# Swapping side chains on a nanobody against a STAS/SEC14 domain-containing protein

The target is a STAS/SEC14 domain-containing protein from *Aureispira* sp., and the binder is a nanobody. Residues in both are numbered sequentially along the chains shown here.

Target sequence: MERKTKELLFILHPESIVETKVREGITELTLGELDNVTNAVNEIYDSNDEPKASLVIAPPFYLRKEVIKAYSTNNKMRYIALAIVANSFAARLVSGTLLGVRNRVALLQNKKATPSKVFADKEKAIEWLLLELKKVRK

Starting nanobody: QVQLVESGGGLVQAGGSLRLSCAASGSIDDGILMGWYRQAPGKQRELVAAITSDGEPYYADSVKGRFTLSRDNAKNTVYLQMNSLKPEDTAVYYCNVLLGRGYWGQGTQVTVSS

Predicted complex (target, then binder):
């Protein structure tokens, strides 16, 4: 199952992992797409009752601070675990900042933070998400 | 780019065993996750078992203890040993890379009679 916005592609895989990546040719993420992203995410997560994990492929470009804030604070916590695959030093730094903001917001709201990790290796991220999914399905 | 072909399905009585094979047409990178999936009529395709090149297995709870995943790197082949088969294991079985893009093969039919 796939959903597209102008900037992002979302793929629900049979493993119950929702993969998110930047569409080909896109060089930035903008605030103007937030509502479309929210709608696409909701359609995917509402497609069935199974618990789902999120795999995000970090974009190969810098994100503006307001974009990082919006994506780290505007997302509903619909996944049971989040893995970000970041292959460059800059992408890992940006991803760590995003997770830090997200975890800070959860703490201020007195909620348990969803397990979240940054990986250099996509296969290691997938392995970790499968383990997290197994914990919840029991 | 690797093509994967499933084989080894068949009809077997409950309690019996089958060994499925997934042959790769080319070299598989050591870090690539490969797995077996199954789809019963009217159901969604599900992950049954997964293994990395370092041999760390994952099994769905429904098959844990009965199914064993292994890899022969010299033959570029992944095996699924299925023991103590039950009628609910009846499905078409597929192999693929995890979160793989593109196509599923024809699969191999496994039918477990009571």
């Amino acid at each position: 199952m796939e959903r597209k916005t102008k900037e992002l592609l979302f793929i629900l895989h049979p493993e119950s992992i929702v993969e998110t990546k930047v569409r080909e040719g896109i060089t930035e993420l903008t605030l103007g797409e937030l509502d479309n992203v929210t709608n696409a995410v909701n359609e995917i997560y509402d497609s069935n009752d199974e618990p789902k994990a999120s795999l995000v492929i970090a974009p190969p470009f810098y994100l503006r601070k307001e974009v990082i804030k919006a994506y780290s604070t505007n997302n509903k916590m619909r996944y049971i675990a989040l893995a970000i695959v970041a292959n460059s030093f800059a992408a890992r730094l940006v991803s760590g900042t995003l997770l830090g903001v997200r975890n800070r917001v959860a703490l201020l709201q007195n909620k348990k933070a969803t397990p979240s990790k940054v990986f250099a290796d996509k296969e290691k991220a997938i392995e970790w998400l499968l383990l997290e999914l197994k914990k919840v399905r029991k | 780019q690797v093509q994967l072909v499933e084989s080894g399905g068949g009809l077997v009585q409950a309690g019996g065993s089958l060994r499925l094979s997934c042959a790769a047409s080319g070299s598989i990178d050591d870090g690539i996750l490969m797995g077996w999936y199954r789809q019963a009529p009217g159901k969604q395709r599900e992950l049954v078992a997964a293994i990395t090149s370092d041999g760390e297995p994952y099994y769905a709870d429904s098959v844990k203890g009965r199914f064993t995943l292994s890899r022969d790197n010299a033959k570029n082949t992944v095996y699924l040993q299925m023991n103590s088969l039950k009628p609910e294991d009846t499905a078409v079985y597929y192999c693929n890379v995890l979160l793989g893009r593109g196509y599923w093969g024809q699969g191999t039919q496994v039918t477990v009679s009571s």

Every structure and every verdict on binding below comes from computation; none of it has been measured in a laboratory.

## 1. Leu98→Val

What happens when Leu98, in the nanobody's CDR3 loop, gives up a little length and becomes valine? The Leu98→Val candidate is a poorer predicted binder than the starting design, which remains the reference. In the starting model, Leu98 rests against the target's Ile126, a greasy helix residue. The model of the valine version is too uncertain to show what replaces that contact. Valine is just as water-shy but shorter, so a loss of reach is a plausible reason.

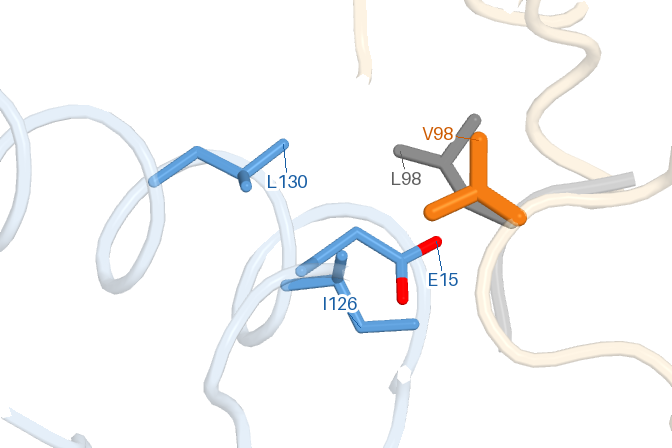
The binder's Leu98→Val swap beside the target's Glu15, Ile126 and Leu130, with the old side chain in gray, the new one in orange and the target's residues in blue. Here and below, any dashes link polar atoms that lie close in one sampled model; the description keeps to bonds found in a majority of the models.

## 2. Leu33→Phe

Would an aromatic ring serve better than leucine at position 33, in CDR1? Leu33→Phe is expected to hurt binding, and the reference stays as it is. Leu33 nestles against three residues of a target helix: Glu123, Ile126 and Glu127. Phenylalanine is also hydrophobic, so greasiness alone does not separate the two. The bulkier ring may simply be too large for the space, though the new contacts cannot be read with confidence.

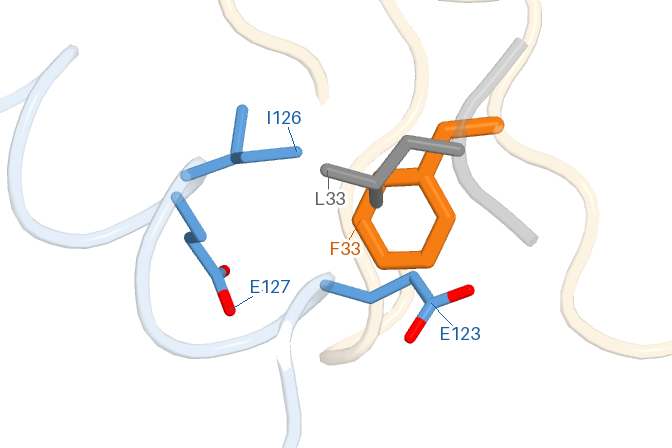
The binder's Leu33→Phe swap near the target's Glu123, Ile126 and Glu127.

## 3. Thr52→Asn

Position 52 is in CDR2. What does trading threonine for asparagine, with its longer amide side chain, do there? Thr52→Asn comes out ahead in the prediction and becomes the new reference. Thr52 only packs against the target's Glu127, whereas Asn52 keeps that packing and adds a hydrogen bond to the same residue. A polar amide is a sensible partner for a charged carboxylate, which probably helps.

Neighbors shift too. The backbones of Ser53 and Tyr59 now hydrogen-bond to the target's Glu123 and Lys134. On the debit side, the binder's Glu56 comes near Glu127, which has the same charge, and Leu98 loses its packing on Ile126.

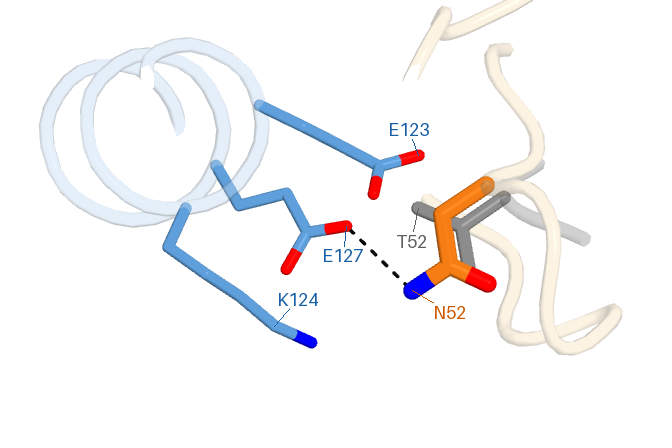
The binder's Thr52→Asn swap with the target's Glu123, Lys124 and Glu127.

## 4. Ser53→Pro

Next door in CDR2, can Ser53 become proline, the most rigid of the residues? Ser53→Pro is predicted to be strongly deleterious, far behind the reference, so serine stays. In the reference, Ser53 reaches the target's Glu123 through its backbone, not its side chain. Proline's ring is bulkier than serine's side chain and restricts the backbone, so it could well disturb that contact. The model gives no dependable view of the result.

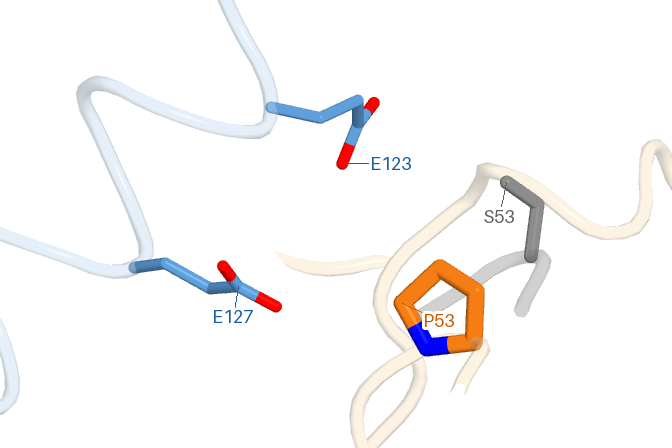
The binder's Ser53→Pro swap near the target's Glu123 and Glu127.

## 5. Asn52→His / Ser53→His

What if both CDR2 neighbors, Asn52 and Ser53, become histidine together? The double swap underperforms in silico by a wide margin, and the reference keeps both original residues. At stake are the Asn52 hydrogen bond and packing on the target's Glu127, and the Ser53 backbone hydrogen bond to Glu123. Two larger rings may crowd this tight spot. The new arrangement is poorly defined, and the pair alone cannot show which histidine does the damage.

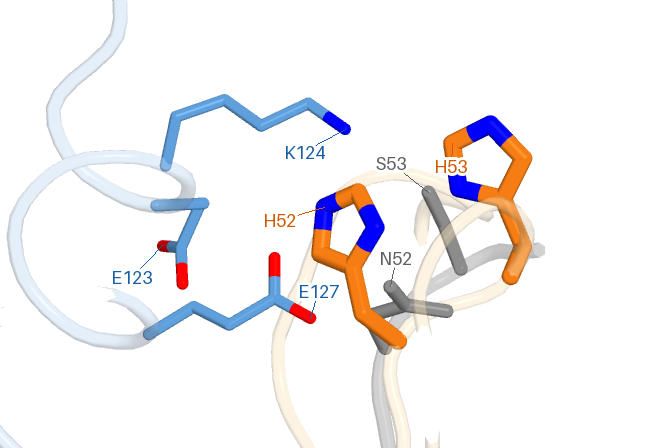
The binder's Asn52→His and Ser53→His swaps with the target's Glu123, Lys124 and Glu127.

## 6. Ser53→Ile

Could a greasy side chain at position 53 do better than serine? Ser53→Ile falls far behind the reference in the prediction and is not carried forward. The contact in question is again the backbone hydrogen bond from Ser53 to the target's Glu123. Isoleucine is much larger than serine and offers nothing polar to a charged neighbor, so it looks ill-suited here. How it actually sits remains unclear from the model.

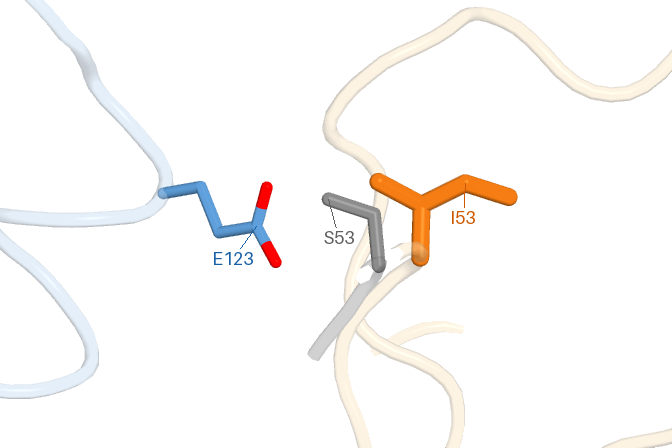
The binder's Ser53→Ile swap beside the target's Glu123.

## 7. Leu99→Glu

Leu99 sits in CDR3. How does the interface take a negative charge there? Leu99→Glu is a far poorer predicted binder, and leucine is retained. In the reference, Leu99 packs against the target's His13, Glu15, Ile17 and Ile126, while its backbone hydrogen-bonds to Glu15. A glutamate would put a charge among greasy residues and close to another acid, a likely reason for the drop. No trustworthy set of new contacts emerges.

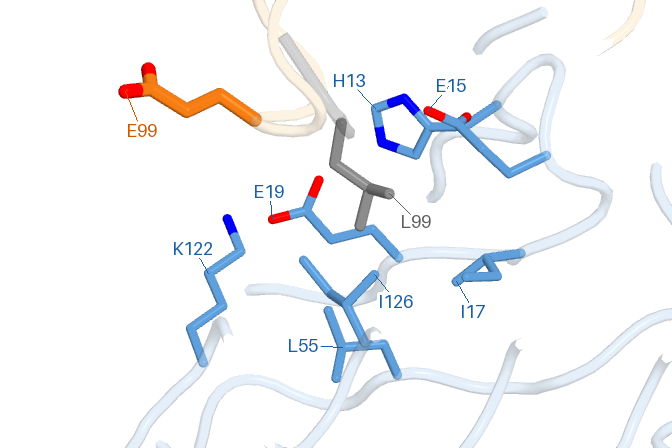
The binder's Leu99→Glu swap, laid onto the earlier design's pose, with the target's His13, Glu15, Ile17, Glu19, Leu55, Lys122 and Ile126.

## 8. Gly31→Ser / Tyr59→Phe

This candidate makes two modest swaps: Gly31 in CDR1 gains a small polar side chain, and Tyr59 in CDR2 loses its hydroxyl. Does the pair matter? Together they are predicted to be neutral, roughly level with the reference, which is left unchanged. Gly31 has only a marginal contact with the target's Glu123, and Ser31 has little more, grazing Asp121 as well. Tyr59 hydrogen-bonds to Lys134 through its backbone, and Phe59 does the same. Since that bond does not use the side chain, losing the hydroxyl would be expected to cost little.

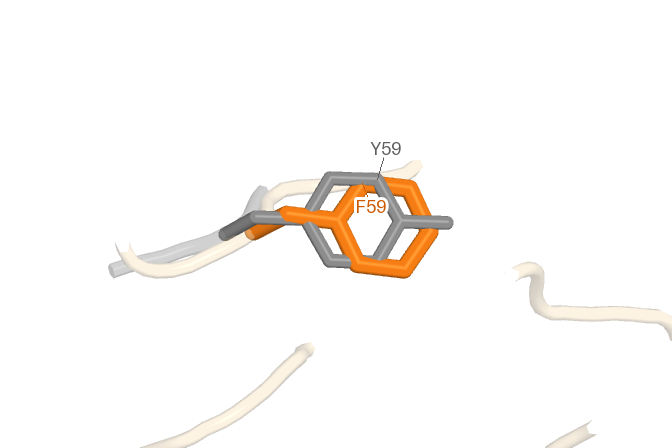
The binder's Tyr59→Phe swap, with no target residue close enough to be drawn.

## 9. Leu98→Lys / Leu99→Arg

If a negative charge is one test of CDR3, what do two positive ones do at Leu98 and Leu99? The double swap is expected to hurt badly, and both leucines stay in the reference. Before the change, Leu98 packs on the target's Glu15, and Leu99 covers His13, Glu15, Ile17 and Ile126 while its backbone bonds to Glu15. Lysine and arginine might be drawn to the glutamate, but they are poor replacements for greasy packing. The new pose is unreliable, and the two effects cannot be separated.

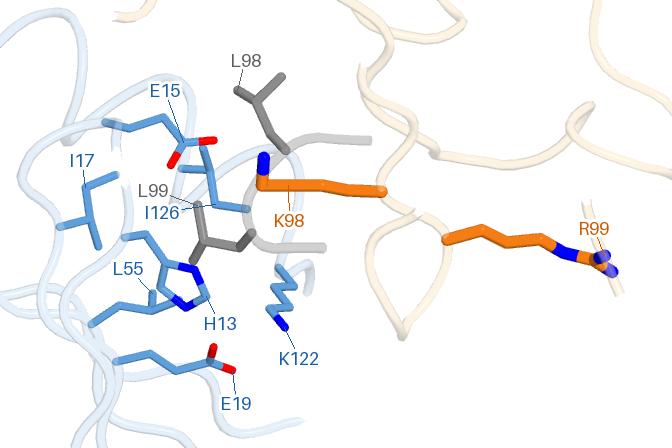
The binder's Leu98→Lys and Leu99→Arg swaps, laid onto the earlier design's pose, with the target's His13, Glu15, Ile17, Glu19, Leu55, Lys122 and Ile126.

## 10. Asn52→His

Taken on its own, how does histidine fare at position 52? Asn52→His trails the reference by a large margin in silico, so asparagine holds its place. This swap is therefore enough to cause a steep predicted loss without any change at Ser53. Asn52 both packs on and hydrogen-bonds to the target's Glu127. Histidine is polar too, but its ring is bulkier, and that size may be the problem. The model does not settle where the ring goes.

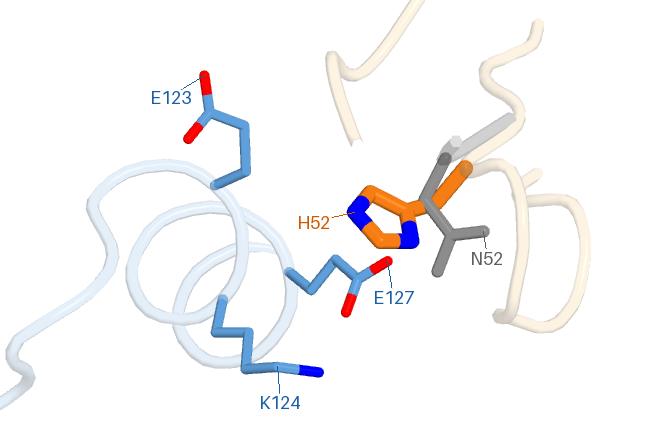
The binder's Asn52→His swap near the target's Glu123, Lys124 and Glu127.

## 11. Ser53→Asp

Aspartate is closer to serine in size than isoleucine or histidine. Is it a workable substitute at position 53? Ser53→Asp is predicted to be severely deleterious, and the reference keeps its serine. The Ser53 backbone bonds to the target's Glu123, so aspartate brings a negative charge up to a negatively charged residue. Repulsion is a natural suspect, on top of the modest increase in size, although the altered contacts cannot be seen clearly.

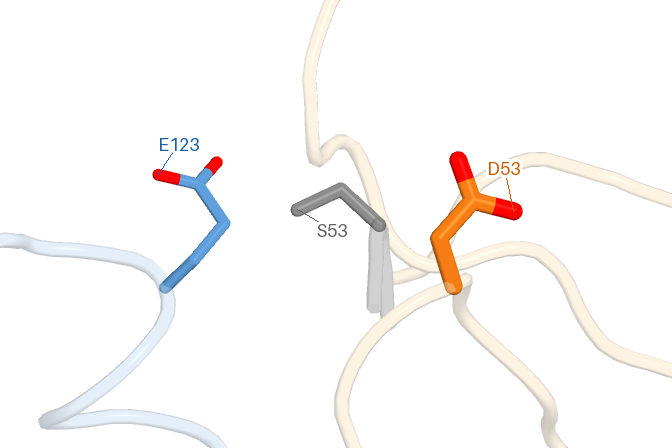
The binder's Ser53→Asp swap beside the target's Glu123.

## 12. Tyr58→Leu

Does Tyr58, in CDR2, need its aromatic ring, or will a compact greasy residue do? Tyr58→Leu comes out far behind in the prediction, leaving tyrosine in the reference. Tyr58 lies against the target's Leu130 and Lys134, on the helix. Leucine could still suit Leu130, but it lacks the broad aromatic face that can also cover a lysine side chain. That may explain the loss, though the replacement's own contacts are not resolved.

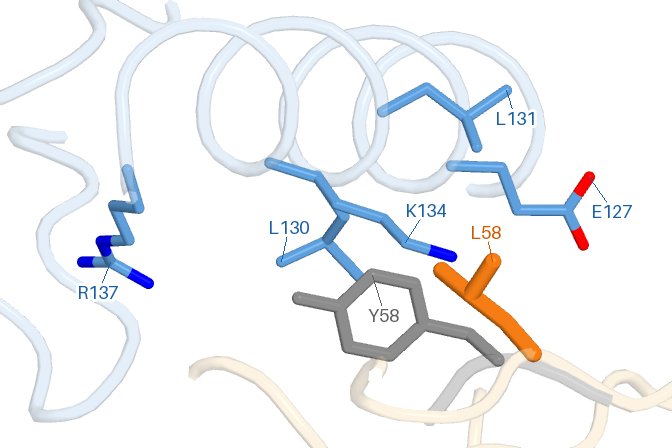
The binder's Tyr58→Leu swap with the target's Glu127, Leu130, Leu131, Lys134 and Arg137.

## 13. Gly31→Val

Back in CDR1, what does a branched, greasy side chain do at Gly31? Gly31→Val is a much poorer predicted binder, and glycine remains. Glycine makes only slight contact with the target's Glu123, so little direct binding is there to lose. The trouble more likely comes from what valine adds: bulk without polarity beside a charged residue. The model is too unsure to confirm it.

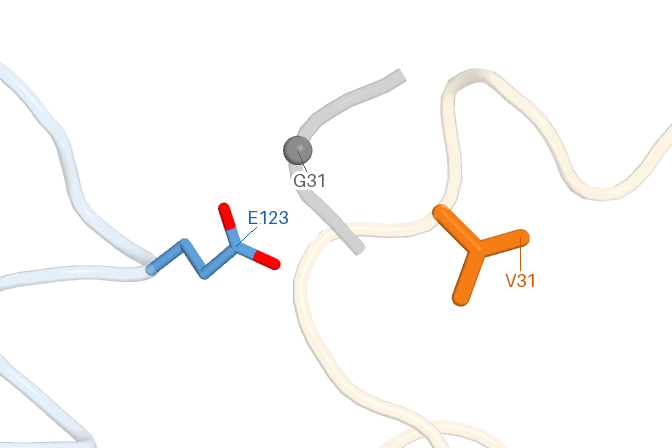
The binder's Gly31→Val swap, laid onto the earlier design's pose, beside the target's Glu123.

## 14. Ile32→Lys

One position along, what if Ile32 becomes lysine, trading a greasy side chain for a long, positively charged one? Ile32→Lys outperforms the reference in silico by a large margin and takes its place. Ile32 scarcely meets the target's Glu123, while Lys32 forms a salt bridge with it. Opposite charges now face each other where a hydrophobic side chain had little to do, which is the likely source of the predicted gain.

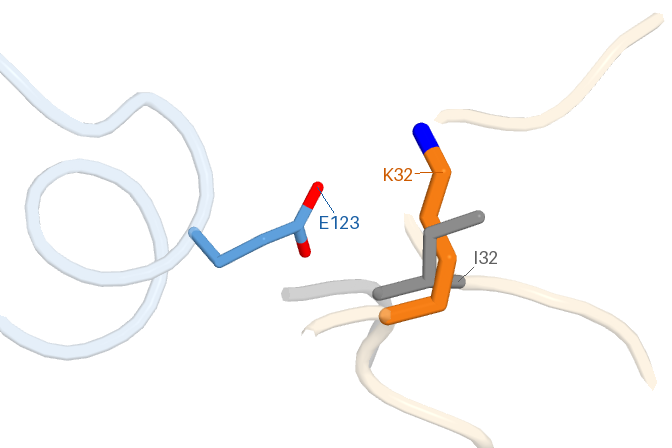
The binder's Ile32→Lys swap with the target's Glu123.

## 15. Asp54→Lys / Arg101→Ser

Two charged residues change at once here: Asp54 in CDR2 reverses its charge, and Arg101 in CDR3 loses its own. Does that help or harm? The pair is predicted to be beneficial, and the candidate becomes the reference. The contacts do not explain why, since neither position holds a steady contact with the target before or after. One hint is that, in the starting design, Asp54 lay near the target's Glu127 and Arg101 near its Lys21, each a pairing of like charges. Easing such repulsion at a distance is possible but unproven, and the credit cannot be divided.

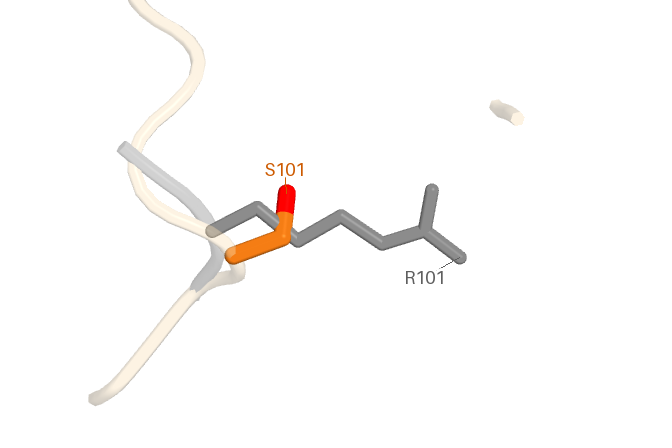
The binder's Arg101→Ser swap, with no target residue close enough to be drawn.

## 16. Leu99→Tyr / Gly100→Asp

Can CDR3 take a tyrosine at Leu99 together with an aspartate at Gly100? This candidate falls far short of the reference in the prediction, and neither swap is kept. Locally that is surprising. Tyr99 retains the packing of Leu99 on the target's His13, Glu15, Ile17, Glu19 and Ile126, adds Leu55, and gains hydrogen bonds to Glu15 and, through its backbone, Lys122. Asp100 loses only a faint touch on His13.

The visible cost lies in CDR1, where Lys32 loses its salt bridge to Glu123 and Leu33 gives up its backbone bond to Glu123 and its packing on Glu127. Those losses may outweigh the local gains, but which swap triggers them is unknown.

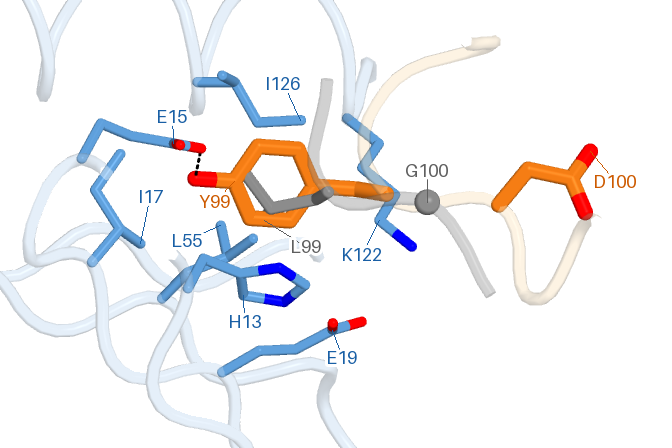
The binder's Leu99→Tyr and Gly100→Asp swaps with the target's His13, Glu15, Ile17, Glu19, Leu55, Lys122 and Ile126.

## 17. Asn52→Thr

With other positions now changed, what does returning residue 52 to its original threonine do? Asn52→Thr is a poorer predicted binder, and asparagine stays. Thr52 still packs on the target's Glu127, but the hydrogen bond made by Asn52 is gone. The shorter side chain, lacking the amide, probably cannot replace it. This mirrors the earlier swap in the opposite direction.

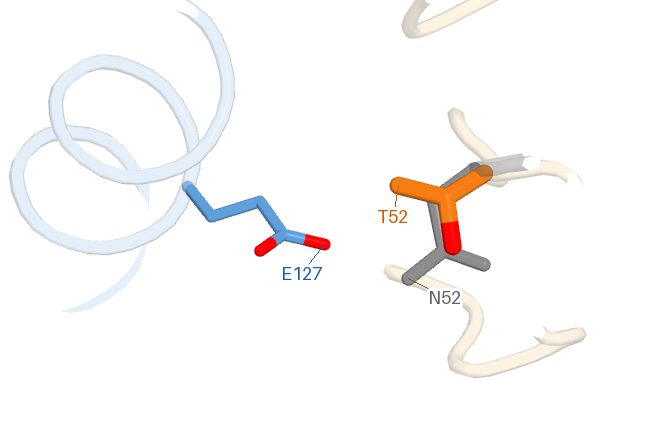
The binder's Asn52→Thr swap beside the target's Glu127.

## 18. Tyr58→Val

And if Tyr58 becomes valine, smaller still than leucine? Tyr58→Val is expected to hurt binding greatly, so the reference keeps its tyrosine. The packing on the target's Leu130 and Lys134 disappears, leaving Val58 with a weak touch on Leu131. Leu98 picks up some packing on Leu130, while Leu99 loses its contact with Glu19. Valine is probably too small to cover the surface that tyrosine did.

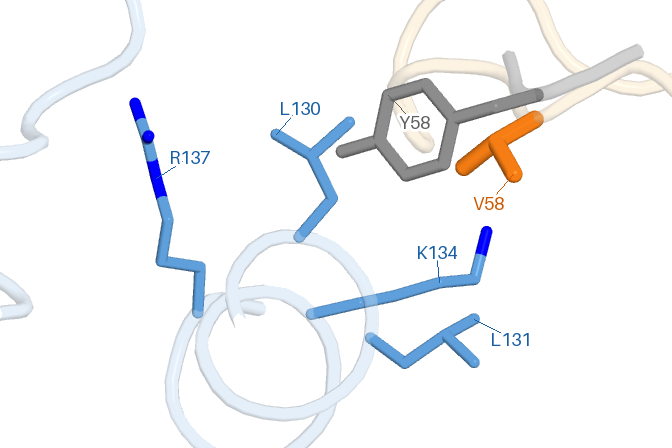
The binder's Tyr58→Val swap with the target's Leu130, Leu131, Lys134 and Arg137.

## The final design

The best predicted binder overall is the reference that emerged from the Asp54→Lys / Arg101→Ser candidate. It also carries Thr52→Asn and Ile32→Lys, and is predicted to be far better than the starting design.

Final nanobody: QVQLVESGGGLVQAGGSLRLSCAASGSIDDGKLMGWYRQAPGKQRELVAAINSKGEPYYADSVKGRFTLSRDNAKNTVYLQMNSLKPEDTAVYYCNVLLGSGYWGQGTQVTVSS

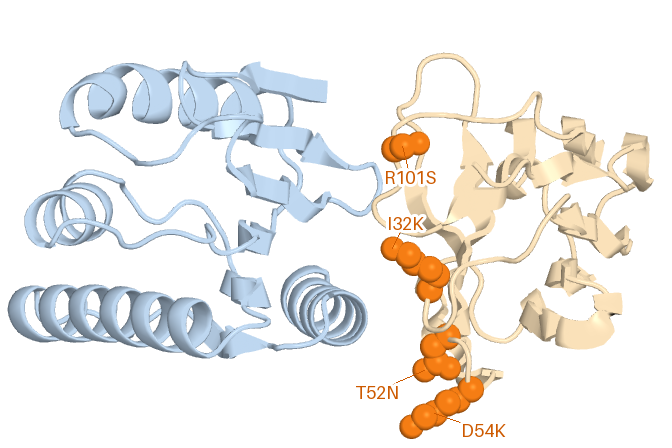
The whole final complex, with the target in pale blue, the binder in pale orange and the side chains that differ from the start shown as orange spheres.

## What this target wants from a binder

The predictions favor a binder that combines greasy contacts with well-placed polar ones along an acidic helix. At position 32, a positive charge suits the target's Glu123. At 52, asparagine is favored for its hydrogen bond to Glu127; threonine lacks that bond, and histidine fares far worse.

Position 53 favors small, uncharged serine: proline, isoleucine and aspartate each bring a large predicted loss. Glycine at 31 should not give way to valine, while serine appears tolerable, though it was tried only alongside Tyr59→Phe. Tyr58 needs its aromatic breadth over Leu130 and Lys134, which neither leucine nor valine supplies.

Leucine is the favored choice at 33, 98 and 99. Phenylalanine is too much at 33 and valine too little at 98. Glutamate is clearly unwelcome at 99, while the evidence against arginine and tyrosine there comes only from paired swaps. The gain from changing Asp54 and Arg101 also belongs to a pair, so it supports checking for like charges near the interface, not a firm rule for either position.